# Side-chain swaps in a minibinder against Croceicoccus 8-oxo-dGTP diphosphatase

The binder covers a largely hydrophobic face of the β-sheet of Croceicoccus 8-oxo-dGTP diphosphatase, together with neighbouring helices, loops and segments near both chain ends. It is a 76-residue minibinder that lays its own strands across this face and places a helix at one edge. All structures and binding effects described here come from computation, and none has been measured experimentally.

Target sequence: MPPLLVVAGALVNRAGLVLMHRRPPGKHLEGLWEFPGGKVEIGETPPAALARELTEELGVSICDSAFQPCGFAHEMRDFSPPQPPRGIVLLLYSCRIWTGIPAPLEGGELGWFAIRQIESLELAPLDRVLLGQLRAGFGG

Starting binder sequence: MKLIAEYVNPETGDRARRYRDEEKGITRTSSFDKDGYELLRVIFIGEGNEVYMIDESKPAGPDNLIYYSVEEMAAQ

Co-folded model of the target and the binder:
Amino acid sequence: MPPLLVVAGALVNRAGLVLMHRRPPGKHLEGLWEFPGGKVEIGETPPAALARELTEELGVSICDSAFQPCGFAHEMRDFSPPQPPRGIVLLLYSCRIWTGIPAPLEGGELGWFAIRQIESLELAPLDRVLLGQLRAGFGG
Amino acid sequence: MKLIAEYVNPETGDRARRYRDEEKGITRTSSFDKDGYELLRVIFIGEGNEVYMIDESKPAGPDNLIYYSVEEMAAQ
Repeated sequence: MPPLLVVAGALVNRAGLVLMHRRPPGKHLEGLWEFPGGKVEIGETPPAALARELTEELGVSICDSAFQPCGFAHEMRDFSPPQPPRGIVLLLYSCRIWTGIPAPLEGGELGWFAIRQIESLELAPLDRVLLGQLRAGFGG
Repeated sequence: MKLIAEYVNPETGDRARRYRDEEKGITRTSSFDKDGYELLRVIFIGEGNEVYMIDESKPAGPDNLIYYSVEEMAAQ
């Protein structure tokens, strides 16, 4: 079975801070911070999917060409029977250029953090892998 | 291809490696477990506009990786 393909953005402002999103209260995995993003849909390239997701979630406009591949993480995710285990592949793209002011249009909380500050946040497991890669300069 | 970046996950020992072929415009990113088995390979063609993915292999060696296209992963 093909893995689920998920894309996420590391939006970096002029001060070098990275935008993080905290899941809303009452949702599954509430309180955890993550890089904003979502699933790739049929007919989309990964950068196009990320641009769409960030518009929906944050209200910003980003040209596909402004994304640079930055990191990746994967895991095998168990689902309730009868659904079989399924792979998740999460691709991180960085971006320094967009229009609009990010706002939490689908709920939750936004915050701008230095990379070292993100280490102290409560992150989803895959997002912690991505953070390690981002801090190490894996993406360039 | 030239190795251009490496990261080791301190919690698991898994290793990520990034390779670049400037003439072809191809970037490959591979993940390996602590024992050196390749778990995932992501191939970027062009400046991130297309992704071809080779999934993890349980036996050693790239011959056992399962290839999935972006279209297949999006189709659910």

Each variant is made from, and compared with, the working design, meaning the best design up to that point. Residues belong to the binder unless marked as the target's.

## M73L/A74R

M73L/A74R is predicted to bind worse than the starting design. In the binder's helix, Met73 lies against target Pro3 and Leu5, and Ala74 against target Val40, Glu41 and Ile42. The variant shifts position, Leu73 meets target Gly43 and Glu44 instead, and Arg74 finds no stable partner. Losing these nonpolar contacts probably loosens the helix.

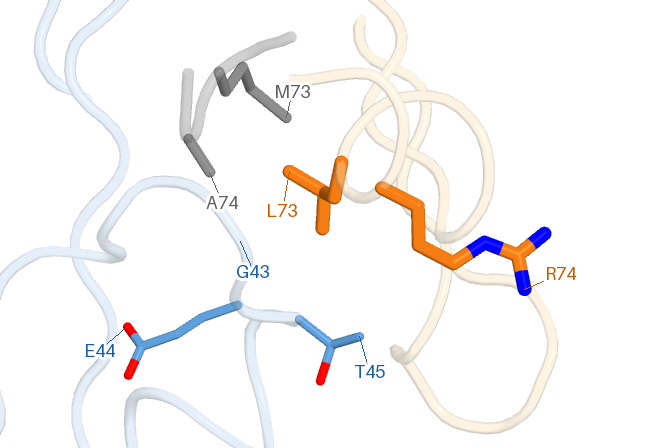
M73L/A74R near target Gly43, Glu44 and Thr45, with the old binder overlaid on the new pose, old side chains gray, new ones orange and target residues blue. Throughout, dashed lines are the polar contacts of just the one model drawn; the text goes by what most predictions agree on, which may be fewer bonds.

## E11F/M73W

With E11F/M73W, the modelled interaction gets much weaker. The variant cannot be placed reliably on the target, so its contacts are unknown. Loop residue Glu11 has no lasting contact to lose, which suggests, without proving, that tryptophan is too bulky for Met73's place against target Pro3 and Leu5.

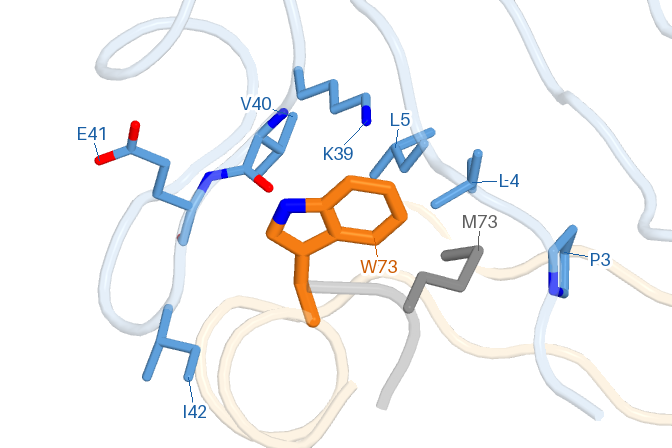
M73W overlaid on the earlier pose, near target Pro3, Leu5, Val40 and Ile42.

## E11A/A75L

E11A/A75L is predicted to be harmless but brings no gain. Position 11 still has no stable partner. Near the binder's end, Leu75 trades alanine's contact with target Ile42 for target Lys39 and Glu41, plus a backbone hydrogen bond to target Val40. The changes appear to balance, and the starting design stays.

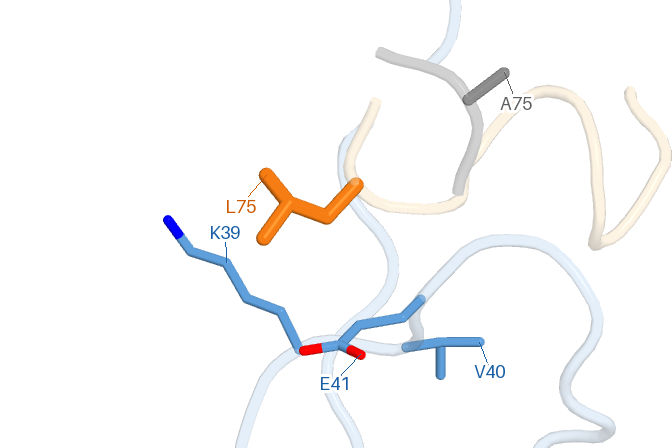
A75L beside target Lys39, Val40 and Glu41, with the old binder overlaid on the new pose.

## M53Y/A74R

The M53Y/A74R variant is predicted to bind worse. Strand residue 53 moves from target Val89 to target Pro3. Arg74 loses target Val40 but hydrogen-bonds to the backbone of target Glu44. That new bond may not repay the lost hydrophobic packing.

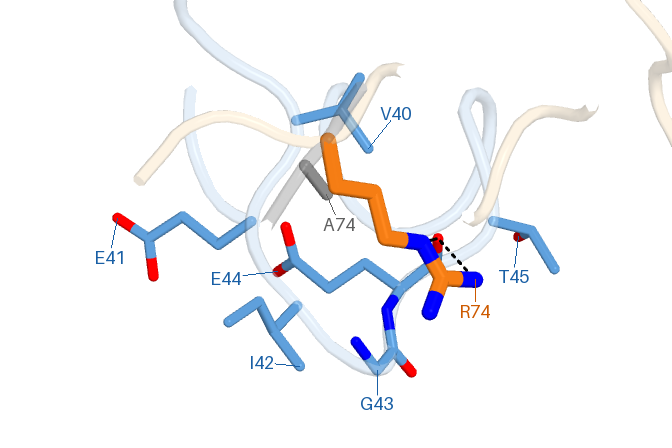
A74R beside the target stretch from Val40 to Thr45.

## I4K/E47N

The I4K/E47N variant is predicted to bind much better and becomes the working design. Strand position 4 has no stable target contact before or after, and loop residue Asn47 only grazes target Thr45, Pro46 and Pro47. Elsewhere, Arg18 and Met73 gain hydrogen bonds to the target backbone at Phe138 and Leu5, and Ala5 reaches target Gly137.

Direct contacts explain little here. Both swaps make the binder less negative, which may suit a surface bearing target Glu41, Glu44 and Asp64, but neither can be credited alone.

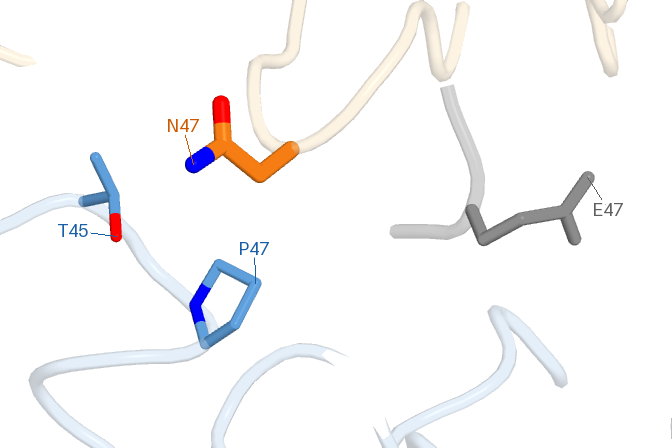
E47N near target Thr45 and Pro47, with the old binder overlaid on the new pose.

## F44L/N49S

F44L/N49S weakens the modelled interaction. Phe44 reaches from a binder strand to target Pro69, Leu91 and Tyr93, whereas leucine keeps only the proline. On the next strand, Ser49 loses the hydrogen bond from Asn49 to target Tyr93. Both smaller side chains probably leave this patch underfilled.

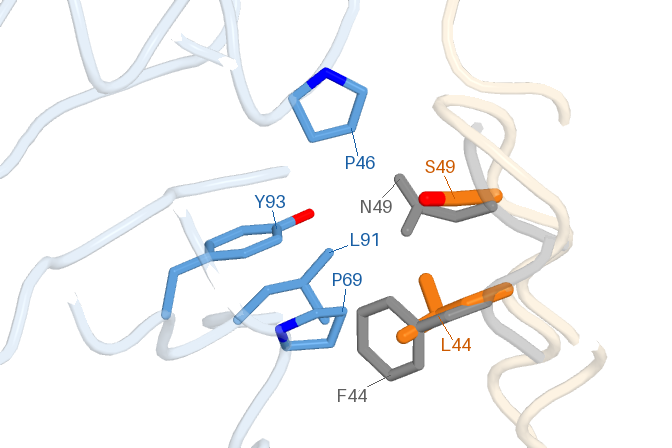
F44L/N49S with target Pro46, Pro69, Leu91 and Tyr93.

## A16E/S31M

A16E/S31M is predicted to be very harmful. Strand residue Ala16 sits against target Phe72 and Phe138, while Glu16 leaves both rings to hydrogen-bond with target Gln133. Met31 retains serine's contact with target Phe72, and Arg18 loses its bond to the backbone of target Pro69. A charge in this aromatic patch is a plausible cause.

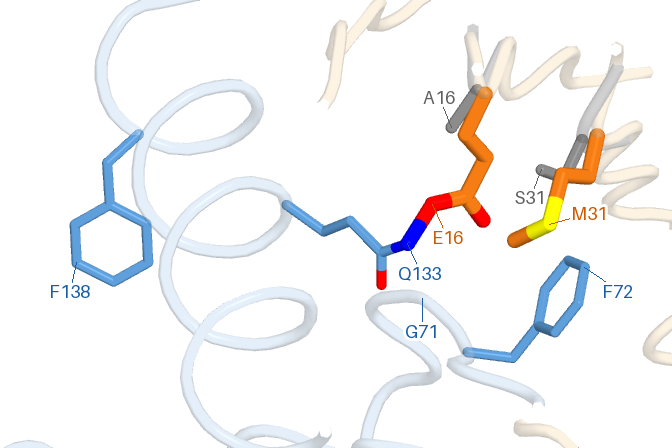
A16E/S31M with target Phe72, Gln133 and Phe138.

## S30Y/E72V

The modelled interaction gets weaker with S30Y/E72V. Strand position 30 only brushes target Phe72 with either side chain. In the helix, Val72 drops Glu72's contact with target Pro2, while Tyr68 loses target Pro2 and Pro3 and Met53 loses target Pro3. This points to a looser hold on the target's N-terminus.

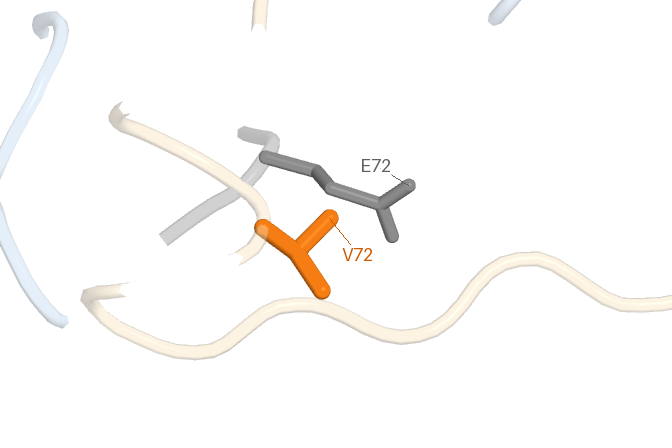
E72V with the old binder overlaid on the new pose and no target residue close enough to draw.

## Y68F/E72V

Y68F/E72V is predicted to bind much worse. Strand residue Tyr68 rests on target Pro2 and Pro3, and Glu72 on target Pro2, but neither replacement holds a stable contact. The tyrosine hydroxyl may help position the ring, although the accompanying E72V prevents a firm assignment.

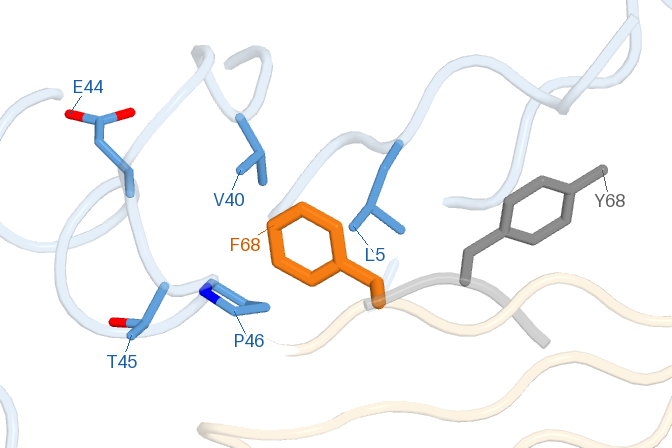
Y68F near target Leu5, Val40 and Pro46, with the old binder overlaid on the new pose.

## A5L/E72R

A5L/E72R makes the modelled interaction far weaker. Strand residue Ala5 fits against target Gly137 and Phe138, whereas Leu5 meets target Gln133 and Ala136 in a shifted pose. Tyr7 and Ala16 also lose target Phe138, and Arg72 gives up target Pro2. The branched leucine may push the binder's sheet off the target's ring.

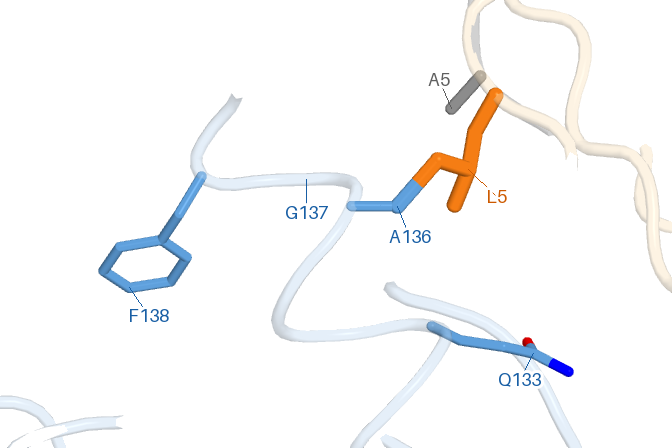
A5L with target Gln133, Ala136, Gly137 and Phe138.

## A16I/E72L

The A16I/E72L pair is predicted to be harmful. Ile16 keeps target Phe138 but exchanges target Phe72 for Gln133, perhaps because it cannot fit where alanine does. Leu72 loses target Pro2, as valine and arginine do, so either swap could contribute.

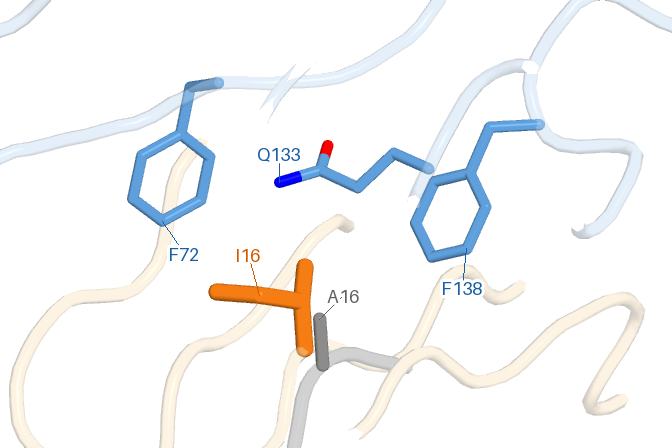
A16I with target Phe72, Gln133 and Phe138.

## Y7N/F44L

Predicted binding is much worse for Y7N/F44L. On the first strand, Asn7 still touches target Gly132, Gln133 and Phe138 and adds target Ala136, but a small amide probably covers them less well than a ring. Leu44 again loses target Leu91 and Tyr93, which supports a role for phenylalanine there.

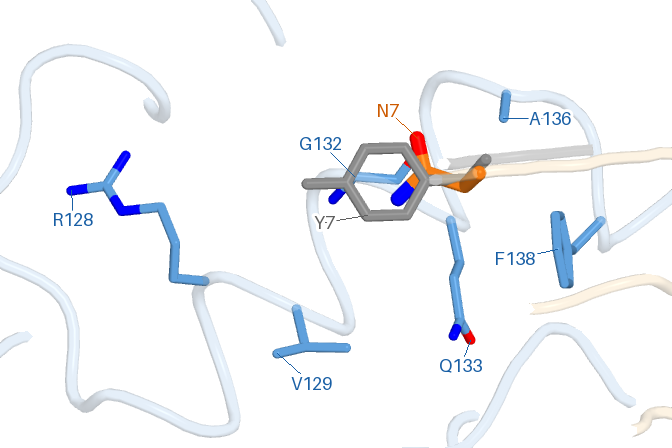
Y7N with target Gly132, Gln133, Ala136 and Phe138.

## A5G/Y7W

A5G/Y7W is predicted to bind worse. Without alanine's methyl group, Gly5 scarcely reaches target Phe138. Trp7 lies along the target helix at Val129, Gly132 and Ala136, leaving target Gln133 and Phe138. Reduced cover of that phenylalanine from both positions is a likely explanation.

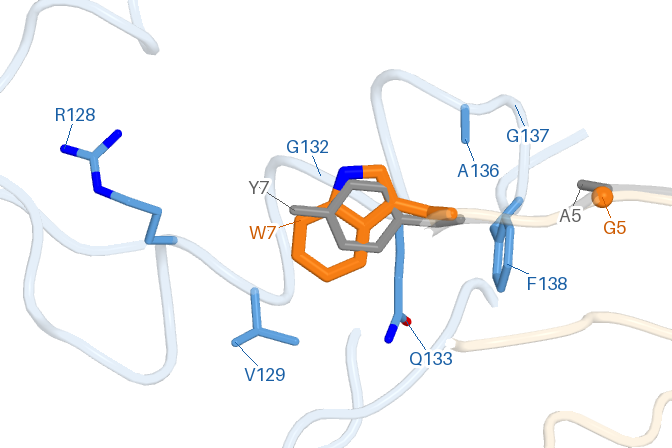
A5G/Y7W with target Val129, Gly132, Ala136 and Phe138.

## E6D/A16I

With E6D/A16I, the modelled interaction weakens sharply. Ile16 now only skims target Phe72 and Gln133, and Asp6 loses glutamate's marginal contacts with target Ala136 and Phe138. Ala5 comes away from the target as well. Aspartate is poorly suited to strands, which may compound crowding at position 16.

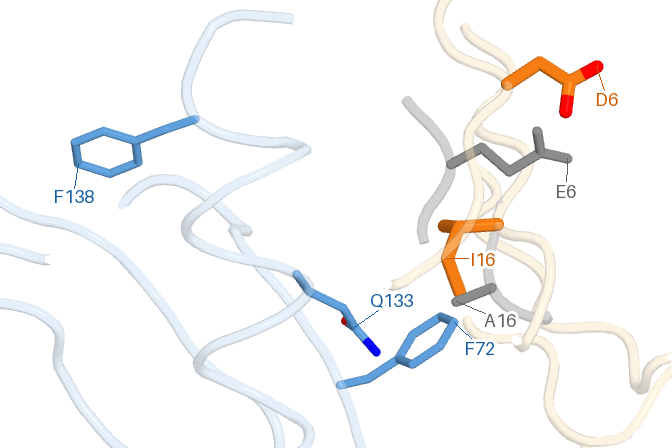
E6D/A16I with target Phe72, Gln133 and Phe138.

## M53K/Y68L

M53K/Y68L is predicted to be strongly harmful. Met53 spans target Pro3 and His74, whereas Lys53 holds neither, and Leu68 keeps target Pro3 but loses Pro2. A charged tip and a missing ring probably both reduce packing around these prolines.

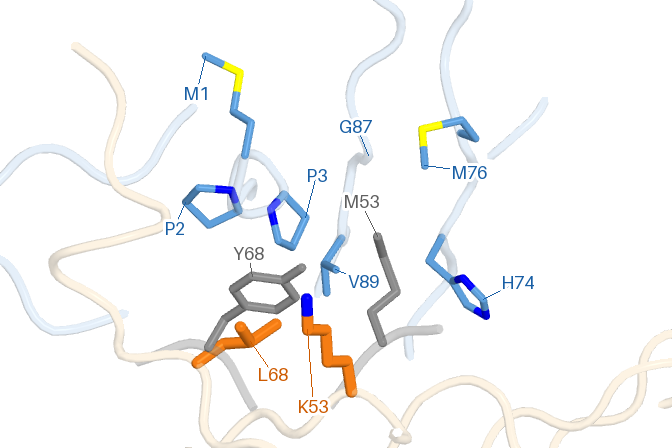
M53K/Y68L with target Pro2, Pro3, His74 and Val89.

## N49V/A75Q

N49V/A75Q makes the modelled interaction much stronger, and both swaps enter the working design. Val49 gives up asparagine's hydrogen bond to target Tyr93 and settles against target Pro46 and Leu91. Valine favours strands and plausibly suits this nonpolar patch better than asparagine or serine.

Gln75 exchanges alanine's backbone hydrogen bonds with target Val40 and Ile42 for one from its own backbone to target Arg86. Asn47 also closes onto target Thr45 and Pro47. The share of each swap is unresolved.

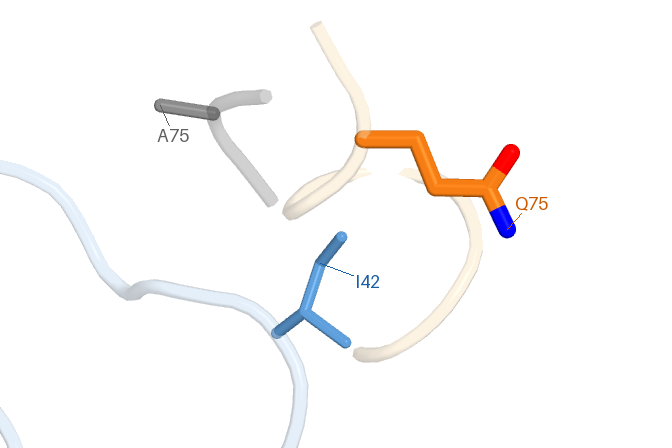
A75Q near target Ile42, with the old binder overlaid on the new pose.

## A5R/T29G

A5R/T29G leaves predicted binding about the same and is not carried forward. Unlike leucine, the flexible Arg5 keeps target Phe138, and it adds a hydrogen bond to the backbone of target Gly137. Strand residue Gly29 loses most of threonine's contact with target Phe72 and Phe138. Gain and loss may cancel.

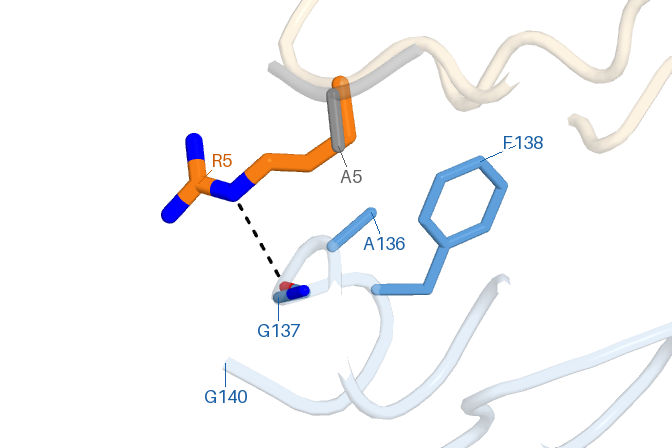
A5R with target Ala136, Gly137, Phe138 and Gly140.

## S30M/A74S

S30M/A74S is predicted to be harmless, and the working design stays unchanged. Position 30 remains at the fringe of target Phe72. Ser74, close to alanine in size, preserves the contacts with target Glu41 and Ile42.

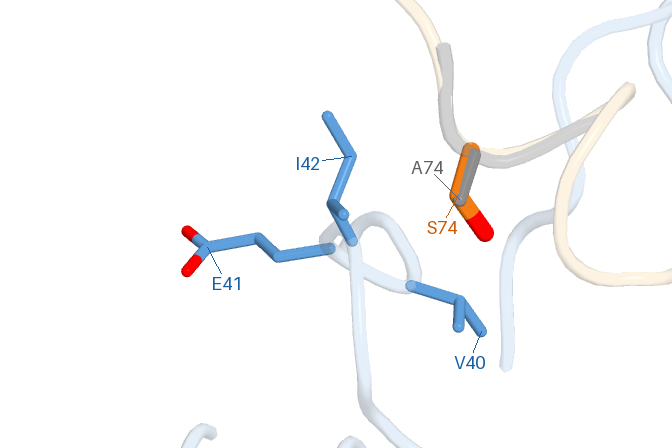
A74S with target Val40, Glu41 and Ile42.

## R17P/E56D

The R17P/E56D variant is predicted to bind far worse. Arg17 hardly touches target Phe138, but proline removes a backbone hydrogen-bond donor and may distort the strand. Consistent with this, the neighbouring Ala16 loses target Phe138 and Arg18 loses its bond to target Pro69. In a loop, the shorter Asp56 retains little of Glu56's contact with target Met76.

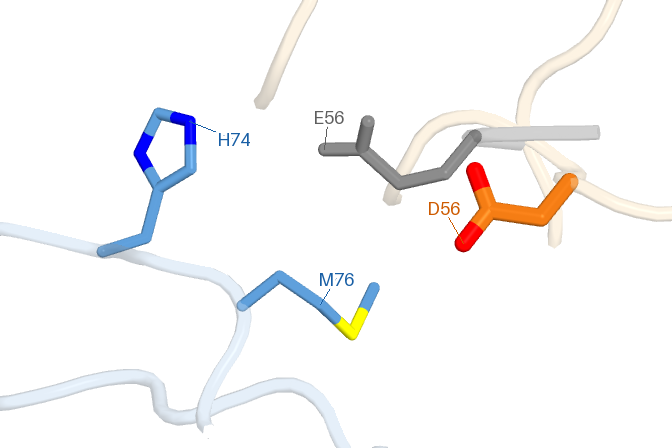
E56D with target His74 and Met76.

## I4K/E47N/N49V/A75Q

The best design overall carries I4K/E47N/N49V/A75Q. It is predicted to bind much better than the starting design, and its interface is modelled with confidence.

Final binder sequence: MKLKAEYVNPETGDRARRYRDEEKGITRTSSFDKDGYELLRVIFIGNGVEVYMIDESKPAGPDNLIYYSVEEMAQQ

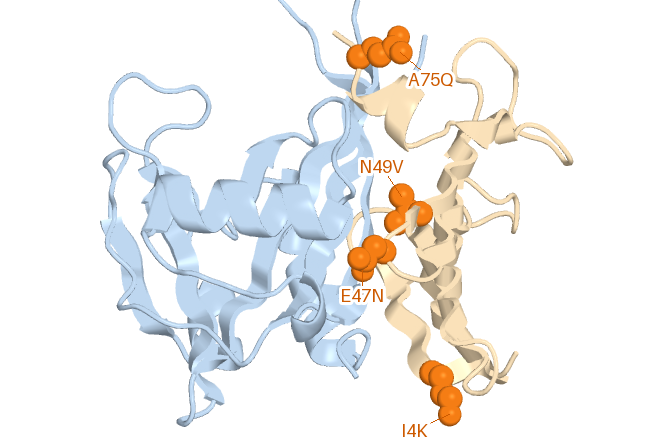
The final complex, with the target pale blue, the binder pale orange and the I4K/E47N/N49V/A75Q side chains as orange spheres.

## What the predictions favour on this surface

Because the swaps come in pairs, preferences at single positions are inferences. The predictions favour close cover of target Phe72 and Phe138, provided by a small Ala16, the ring of Tyr7, and Ala5 and Thr29, with Arg18 hydrogen-bonding to the target backbone. Around target Leu91, they favour hydrophobic side chains: an aromatic Phe44 flanked by Val42 and Val49. The target's N-terminal segment is best held by flexible, nonpolar Met53 and Met73 together with Tyr68 and Glu72.

At the rim, the predictions favour a small residue at 74, Lys4 together with a neutral Asn47, and Gln75 in combination with Val49. Positions 11 and 30 tolerate some change. The swaps to avoid are bulk or charge at 16, leucine or glycine at 5, loss of the rings at 7, 44 and 68, replacement of Glu72 or either interface methionine, arginine at 74, and strand-weakening residues such as aspartate at 6 or proline at 17.